# A nanobody interface on a Brucellaceae HD domain-containing protein

The nanobody (VHH) covered a largely helical surface of an HD domain-containing protein from Brucellaceae. Two stretches of the target chain formed a nonpolar patch of alanine, valine and phenylalanine, bordered by serine and aspartate side chains.

Target sequence: MSNLETAIAVAAAAHMGQVDKNGEPYILHPIRVMQVQTTTEAQIVGVMHDMIEDTDTSLDDIYSFGFDDDIVLALNAITRRDGEDYFVYVARACSNPIARPVKIADLRDNLRASNDDESRRARYLRALDMLGENP

Starting nanobody: QVQLVETGGGSVQAGDSLTLSCAASERSLEVFMIGWYRQVPGKEREPVAALFVAFGQPNYADSVEGRFTISRDNAKNTMYLRMSSLKPEDTAVYYCAALYLIPDQGLKKYWGQGTQVTVSS

This is the structural model for those sequences.
Amino acid sequence: MSNLETAIAVAAAAHMGQVDKNGEPYILHPIRVMQVQTTTEAQIVGVMHDMIEDTDTSLDDIYSFGFDDDIVLALNAITRRDGEDYFVYVARACSNPIARPVKIADLRDNLRASNDDESRRARYLRALDMLGENP
Amino acid sequence: QVQLVETGGGSVQAGDSLTLSCAASERSLEVFMIGWYRQVPGKEREPVAALFVAFGQPNYADSVEGRFTISRDNAKNTMYLRMSSLKPEDTAVYYCAALYLIPDQGLKKYWGQGTQVTVSS
């Protein structure tokens, strides 16, 4: 059953014990990304978008959770590959219609959290500019 | 370390039923999800059935829905896959898997070694 409650539950479990730079639970970042989405599919992808990249969760695990193919494809699109150029990755993620609004929100949340890292801020701002989006 | 041991595989005829078992060695860790996967030689492994332990409804691949049932006996620390109305295309090596929730480490996945199911027409 592909539903939002399941997505929140598995994302919270996968990120358990992770903290952000301020010592807050890492899961709060995916939740903020989820909360700005306007479709259920984008909410699901939003809360799950860091699971493959930042936890031991694999695409096979996502399939086993019972999510629809379009959710799995969007999660694959929004997961950066080893050695992939960052801006090539951003373009690939945003070619998926579910992943695009999620990636934009992800960039905005990352920008909000990166006030003392000028290098990261510049990268996120450049990515948003490439997409024609405001901070 | 968690070890999962599958039993119950074998050769049957189309239309028969077979129940696979998966016994887990670790009793002290919280299991989050249990699942069954299968692999036909030369193909990628595919999910068959999954059950979120705390949340309820199992999920099944379309090809097995209505024919297979996943369940768990918590007292025996054992999960099951009851397979009914078996078809030749169900022939595969079946693997059990479990995702354990480990404090401060998140989800950790463990696999069984697999058991062969062969369905003759």
């Amino acid at each position: 059953m592909s539903n939002l409650e399941t997505a929140i539950a598995v994302a919270a479990a996968a990120h358990m014990g992770q903290v952000d730079k301020n010592g807050e639970p890492y899961i709060l970042h995916p939740i903020r990304v989820m909360q700005v989405q306007t479709t259920t599919e984008a909410q699901i992808v939003g809360v799950m978008h860091d699971m493959i990249e930042d936890t031991d969760t694999s695409l096979d695990d996502i399939y086993s959770f019972g999510f629809d193919d379009d959710i799995v494809l969007a999660l694959n699109a929004i997961t950066r590959r080893d050695g992939e150029d960052y801006f090539v990755y951003v373009a690939r993620a945003c070619s998926n219609p579910i992943a695009r609004p999620v990636k934009i929100a992800d960039l905005r949340d990352n920008l909000r959290a990166s006030n003392d890292d000028e290098s990261r801020r510049a990268r996120y701002l450049r990515a948003l500019d490439m997409l024609g989006e405001n901070p | 370390q968690v070890q999962l041991v599958e039993t119950g595989g074998g050769s049957v005829q189309a239309g028969d039923s077979l129940t696979l078992s998966c016994a887990a060695s670790e009793r002290s860790l919280e299991v989050f999800m249990i699942g069954w996967y299968r692999q036909v030689p030369g193909k990628e492994r595919e999910p068959v059935a999954a059950l979120f332990v705390a949340f309820g409804q199992p999920n099944y691949a379309d090809s097995v829905e209505g024919r297979f049932t996943i369940s768990r006996d918590n007292a025996k620390n054992t999960m099951y896959l009851r397979m009914s109305s078996l078809k030749p295309e169900d022939t595969a090596v079946y693997y059990c898997a479990a995702l354990y929730l480990i404090p401060d480490q998140g989800l950790k996945k463990y696999w069984g070694q697999g058991t062969q199911v062969t369905v003759s027409s």

All structures and effects on binding were computed, and none was measured. Residues are numbered sequentially along each chain, without an antibody numbering scheme.

Initially, hydrophobic residues from all three binder CDRs covered target Val10, Ala13, Ala14 and Phe65. Binder Lys108 and Lys109 formed salt bridges with target Asp56 and Asp61, respectively. Each variant was built on and compared with the baseline, the best design up to that point.

## The framework face and CDR3

Variant 1 was p.Ala50His + p.Asp104Ile. Binder framework residue Ala50 had rested against target Ser64, while Asp104 in CDR3 had grazed target Met16 and Gly17. The predicted effect was strongly negative, and the starting design was retained. No reliable binding pose emerged. Histidine may have crowded the serine, although neither mutation was tested alone.

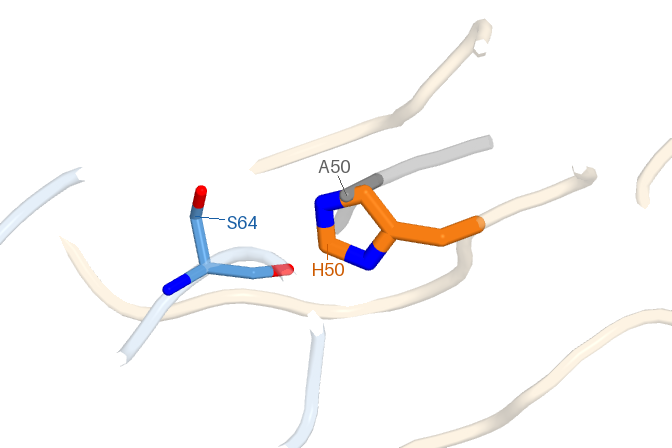
The p.Ala50His mutation beside target Ser64, with the old side chain in gray, the new one in orange and the target in blue. The close-ups each come from a single predicted structure, whose polar contacts are dashed; the discussion ignores those that don't recur across predictions.

Variant 2, p.Leu107Glu + p.Lys108Trp, replaced the CDR3 leucine on target Ala13 and Ala14 and the lysine paired with target Asp56. Predicted affinity decreased sharply, leaving the baseline unchanged. The nanobody could not be placed with confidence. Adding a negative charge and removing a positive one probably suited neither the alanines nor the nearby aspartates.

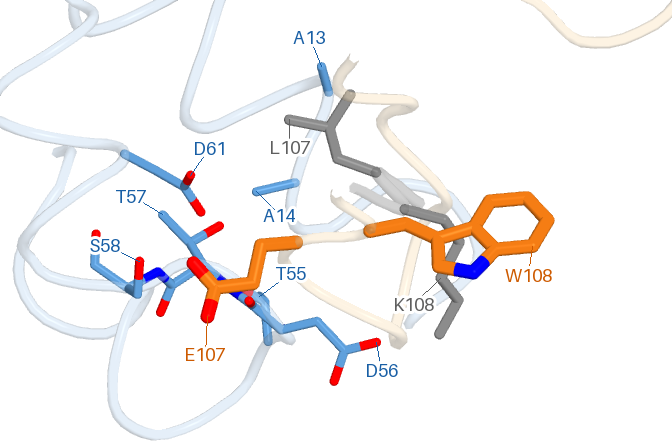
The p.Leu107Glu + p.Lys108Trp variant laid onto the earlier pose, near target Ala13, Ala14, Asp56 and Asp61.

## CDR1 and CDR3 over the nonpolar patch

Variant 3 carried p.Met33Leu + p.Leu107Trp. Met33 in CDR1 had contacted target Phe65, and binder Leu107 the two target alanines. This was a better predicted binder and became the baseline. Binder Leu33 kept the contact with Phe65. The new tryptophan covered both alanines, reached target Val10, Met51, Asp56, Thr57 and Phe65, and hydrogen-bonded to Thr57 and the Asp56 backbone. That broader coverage may have outweighed the loss of the binder's Lys108 salt bridge, though Leu33 could also have contributed.

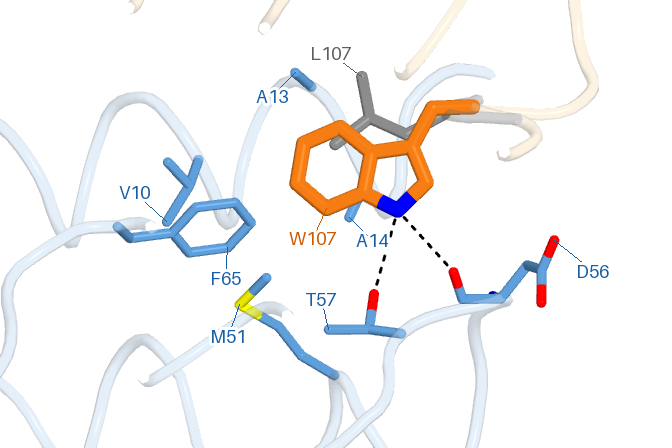
The p.Leu107Trp mutation among target Val10, Ala13, Ala14, Met51, Asp56, Thr57 and Phe65.

Variant 4, p.Ser28Thr + p.Trp107Leu, changed a CDR1 serine without persistent target contacts and the tryptophan spanning both target stretches. It was expected to be a weaker binder and was set aside. Binder Thr28 made no lasting contact, and Leu107 reached only the two alanines. Binder Pro47 also left target Tyr63, and binder Gly106 lost a backbone hydrogen bond with target Met16. Reduced packing at position 107 was the likely cause.

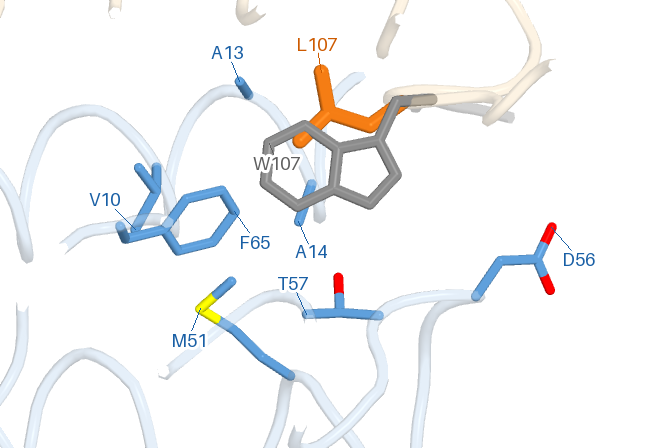
The p.Trp107Leu mutation with surrounding target residues, including Ala13, Ala14, Met51 and Thr57.

Variant 5 was p.Phe32Tyr + p.Ile34Pro + p.Trp107Leu. In CDR1, Phe32 had touched target Val10 and Ala13 and Ile34 had lacked a consistent partner, while Trp107 in CDR3 had spanned the patch. Predicted affinity increased, and all three mutations were carried forward. Binder Tyr32 lay against target Ala13 and Phe65, while the proline made no stable contact and the leucine again met only the alanines. Binder Leu33 gained target Ser64, and binder Leu99 gained target Asp61. The CDR1 mutations may have reseated the loops enough to make tryptophan dispensable, but their contributions were not separated.

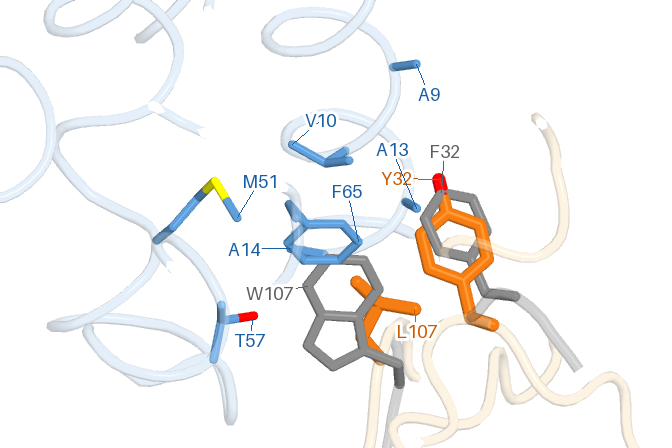
The p.Phe32Tyr + p.Trp107Leu mutations near target Val10, Ala13, Ala14 and Phe65.

## CDR3 and the edge of CDR2

Variant 6, p.Leu99Asn + p.Asp104Glu + p.Leu107Val, altered CDR3. Its Leu99 had contacted target Asp61 and Phe65, its Asp104 had brushed target Met16 and Gly17, and its Leu107 had covered the target alanines. The result was a much poorer predicted binder, which was discarded. Its pose was uncertain. Making one leucine polar and shortening the other plausibly eroded the hydrophobic interface.

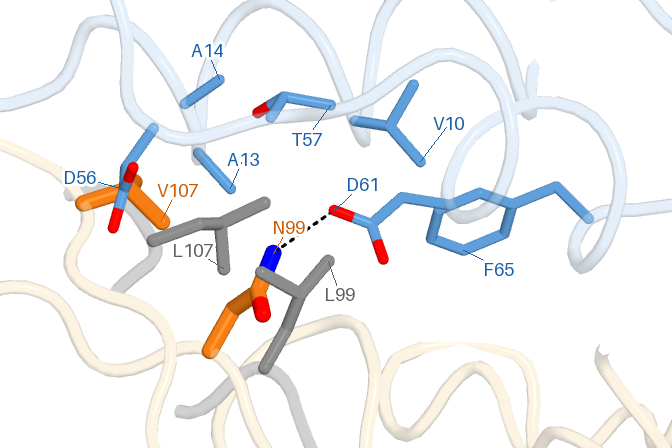
The p.Leu99Asn + p.Leu107Val mutations near target Ala13, Ala14, Asp61 and Phe65.

Variant 7 introduced p.Asn59Tyr + p.Leu101Tyr. Asn59 in CDR2 had hydrogen-bonded to the backbone of target Ser64, and Leu101 in CDR3 had lain against target Ala13 and Met16. Predicted affinity fell steeply, so the baseline stood. No dependable complex was obtained. One or both rings may have been too bulky for their surroundings.

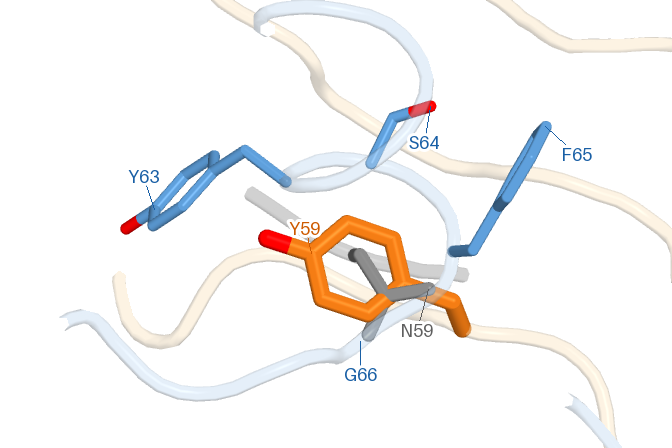
The p.Asn59Tyr mutation beside target Tyr63, Ser64, Phe65 and Gly66.

## Loop positions around the contact surface

Variant 8, p.Val31Pro + p.Pro58Leu, changed a CDR1 residue and a CDR2 residue, neither in sustained contact with the target. The predicted effect was positive, and this became the baseline. The new residues also lacked stable contacts, but binder Tyr37 regained a hydrogen bond to target Ser64 seen in the starting design. Because proline restricts the backbone, adding one and removing another may have adjusted loop shape.

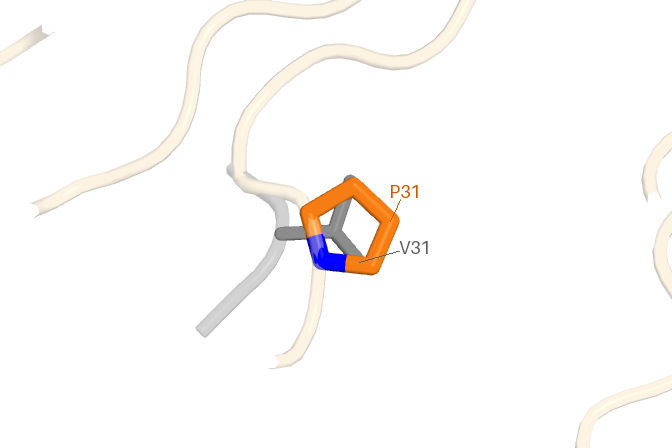
The p.Val31Pro mutation, with no target residue close enough to be drawn.

## CDR2 and CDR3 position 104

Variant 9 was p.Phe52Asp + p.Asp104His. Phe52 in CDR2 had nestled against target Thr6, Val10 and Phe65, whereas binder Asp104 had only skimmed target Met16 and Gly17. Expected to be a far weaker binder, the variant was dropped. It had no well-defined pose, probably because a carboxylate is costly to bury against nonpolar groups, although the histidine may have shared responsibility.

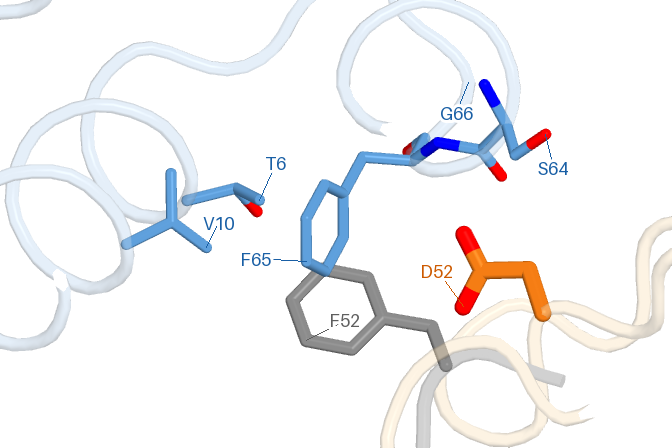
The p.Phe52Asp mutation facing target Thr6, Val10 and Phe65.

Variant 10 carried p.Asn59Phe + p.Asp104Gln. Binder Asn59 had bonded to the target's Ser64 backbone and touched its Gly66, while binder Asp104 had remained peripheral. Predicted affinity increased, and both mutations were kept. Binder Phe59 lay against target Tyr63 and Ser64, and the glutamine still only grazed target Met16 and Gly17. The binder framework lost the Tyr37 hydrogen bond and Ala50 packing with target Ser64, along with Pro47 packing against target Tyr63. The new aromatic contact may have more than compensated. Its accommodation also suggested that variant 7 had suffered from p.Leu101Tyr or from the hydroxyl of binder Tyr59.

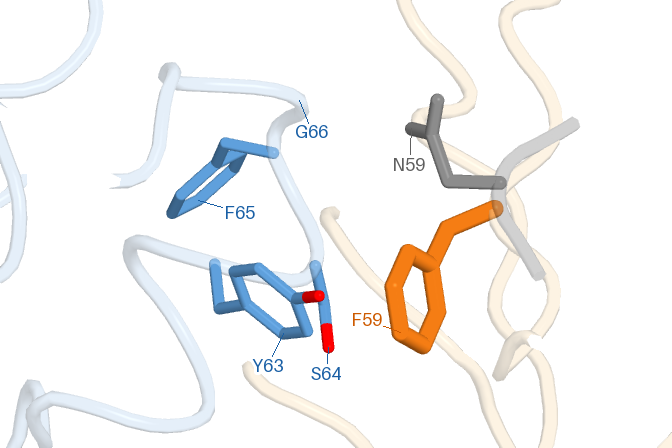
The p.Asn59Phe mutation beside target Tyr63, Ser64, Phe65 and Gly66.

## Side chains around target Phe65

Variant 11, p.Tyr32Met + p.Gln104Thr, replaced the CDR1 ring on target Ala13 and Phe65 and the CDR3 glutamine near target Met16 and Gly17. The predicted effect was strongly negative, and neither mutation was retained. Both new residues kept the same partners, so the contacts did not explain the result.

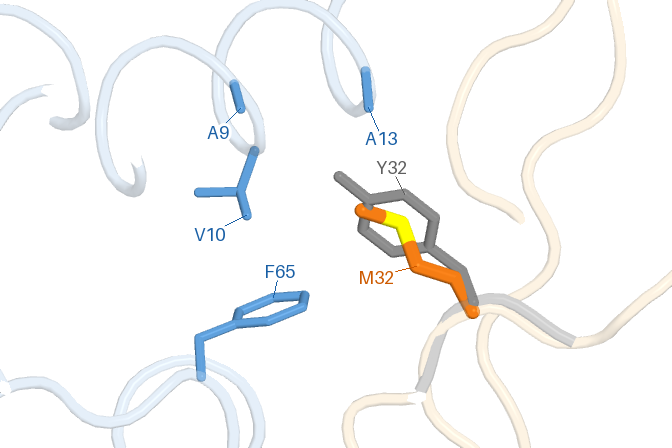
The p.Tyr32Met mutation near target Ala9, Val10, Ala13 and Phe65.

Variant 12 was p.Phe52Val + p.Leu99Gln + p.Leu101Tyr. Binder Phe52 had touched target Thr6, Val10 and Phe65; binder Leu99, target Asp61 and Phe65; and binder Leu101, target Ala13 and Met16. It was a far poorer predicted binder than the baseline, which remained in place. No convincing pose was found. Changing size or polarity at three hydrophobic contacts probably disrupted their fit.

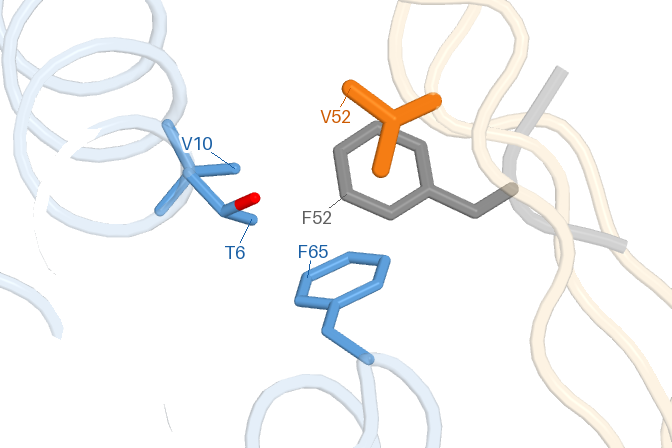
The p.Phe52Val mutation facing target Thr6, Val10 and Phe65.

Variant 13 introduced p.Leu33Gly + p.Gly106Gln. Binder Leu33 had contacted target Asp61, Ser64 and Phe65, and Gly106 in CDR3 had shared a backbone hydrogen bond with target Met16. Predicted affinity decreased greatly, and the variant was not pursued. Its placement was unresolved. Deleting the leucine side chain may have left a cavity, while glutamine may have hindered the close backbone approach that glycine allowed.

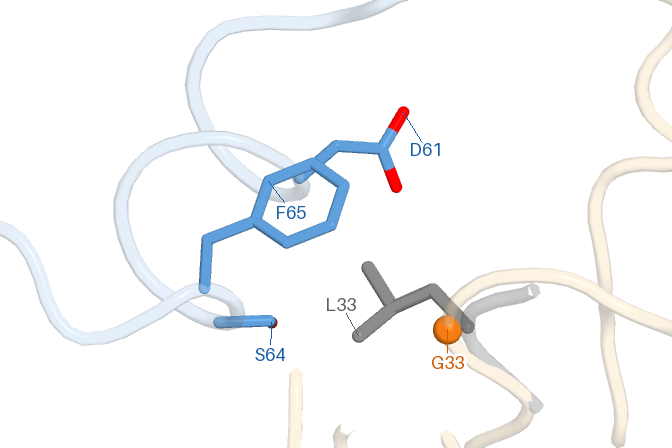
The p.Leu33Gly mutation laid onto the earlier pose, beside target Asp61, Ser64 and Phe65.

Variant 14, p.Leu33Tyr + p.Phe55Tyr + p.Phe59Asp, changed the same leucine and two CDR2 rings. Binder Phe55 had lightly touched target Thr6, and binder Phe59 had covered target Tyr63 and Ser64. A much weaker binder was predicted, so the baseline was kept. No trustworthy pose resulted. Crowding at position 33 or exchanging a ring for a charge at position 59 could have been responsible.

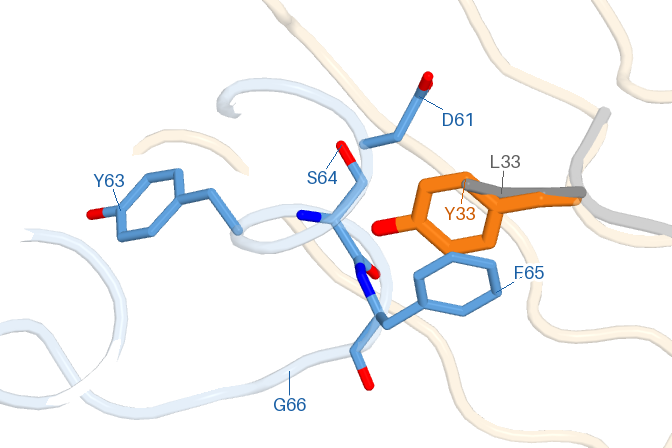
The p.Leu33Tyr mutation laid onto the earlier pose, near target Asp61, Tyr63, Ser64 and Phe65.

Variant 15 carried p.Ala50Lys + p.Phe52Leu. Binder Ala50 had only just reached target Ser64, while binder Phe52 had contacted target Thr6, Val10 and Phe65. Predicted affinity dropped sharply, and the baseline held. Binder Lys50 formed salt bridges with target Asp60 and Asp61 and hydrogen bonds to Ser64 and the Asp60 backbone. Binder Tyr37 and Lys109 gained hydrogen bonds to target Asp60 and Ser58, respectively. However, binder Leu52 reached only target Phe65, and binder Tyr32 lost target Ala13 and Phe65. The added polar contacts apparently could not replace the lost nonpolar packing.

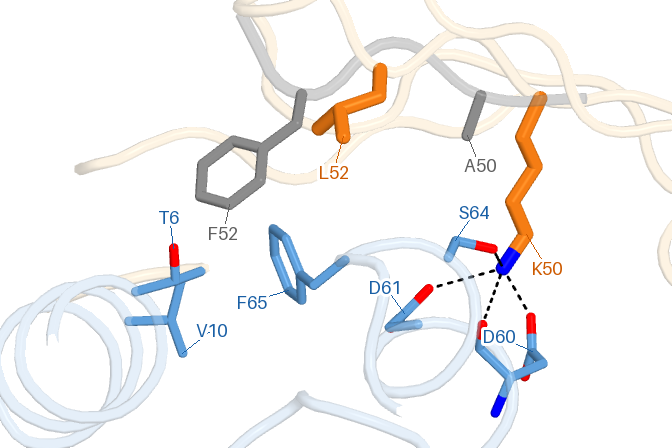
The p.Ala50Lys + p.Phe52Leu mutations with target Thr6, Val10, Asp60, Asp61, Ser64 and Phe65.

## The whole interface

Variant 10 was the best design overall, with a confidently modelled interface and far higher predicted affinity than the starting nanobody. It carried p.Val31Pro + p.Phe32Tyr + p.Met33Leu + p.Ile34Pro + p.Pro58Leu + p.Asn59Phe + p.Asp104Gln.

Final nanobody: QVQLVETGGGSVQAGDSLTLSCAASERSLEPYLPGWYRQVPGKEREPVAALFVAFGQLFYADSVEGRFTISRDNAKNTMYLRMSSLKPEDTAVYYCAALYLIPQQGLKKYWGQGTQVTVSS

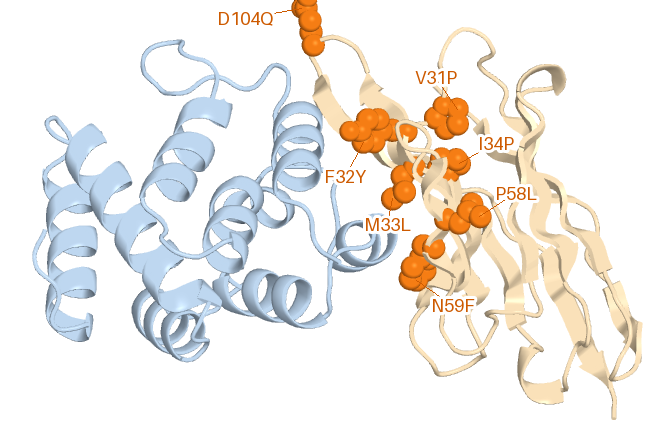
The final complex, with the target in pale blue, the binder in pale orange and side chains differing from the start as orange spheres.

The predictions favored a binder that covered target Val10, Ala13, Ala14, Phe65 and their neighbors with closely fitting hydrophobic side chains: aromatic Tyr32, Phe52 and Phe59, and leucines at 33, 99, 101 and 107. Tryptophan also suited position 107 before CDR1 was further altered. At the rim, the preferred design paired binder Tyr37 and Lys109 with target Asp61, and the backbones of binder Gly106 and Leu107 with those of target Met16 and Ala13. Binder Pro31, Pro34 and Leu58 may have helped indirectly through loop shape.

Because mutations came in groups, these preferences remained inferences. The predictions disfavored variants that put acidic residues at binder positions 52, 59 or 107, polar amides at 99, smaller side chains at 52, glycine or tyrosine at 33, methionine at 32, or larger side chains at 50, 101 or 106. They also favored preserving the nonpolar packing over gaining salt bridges at its expense.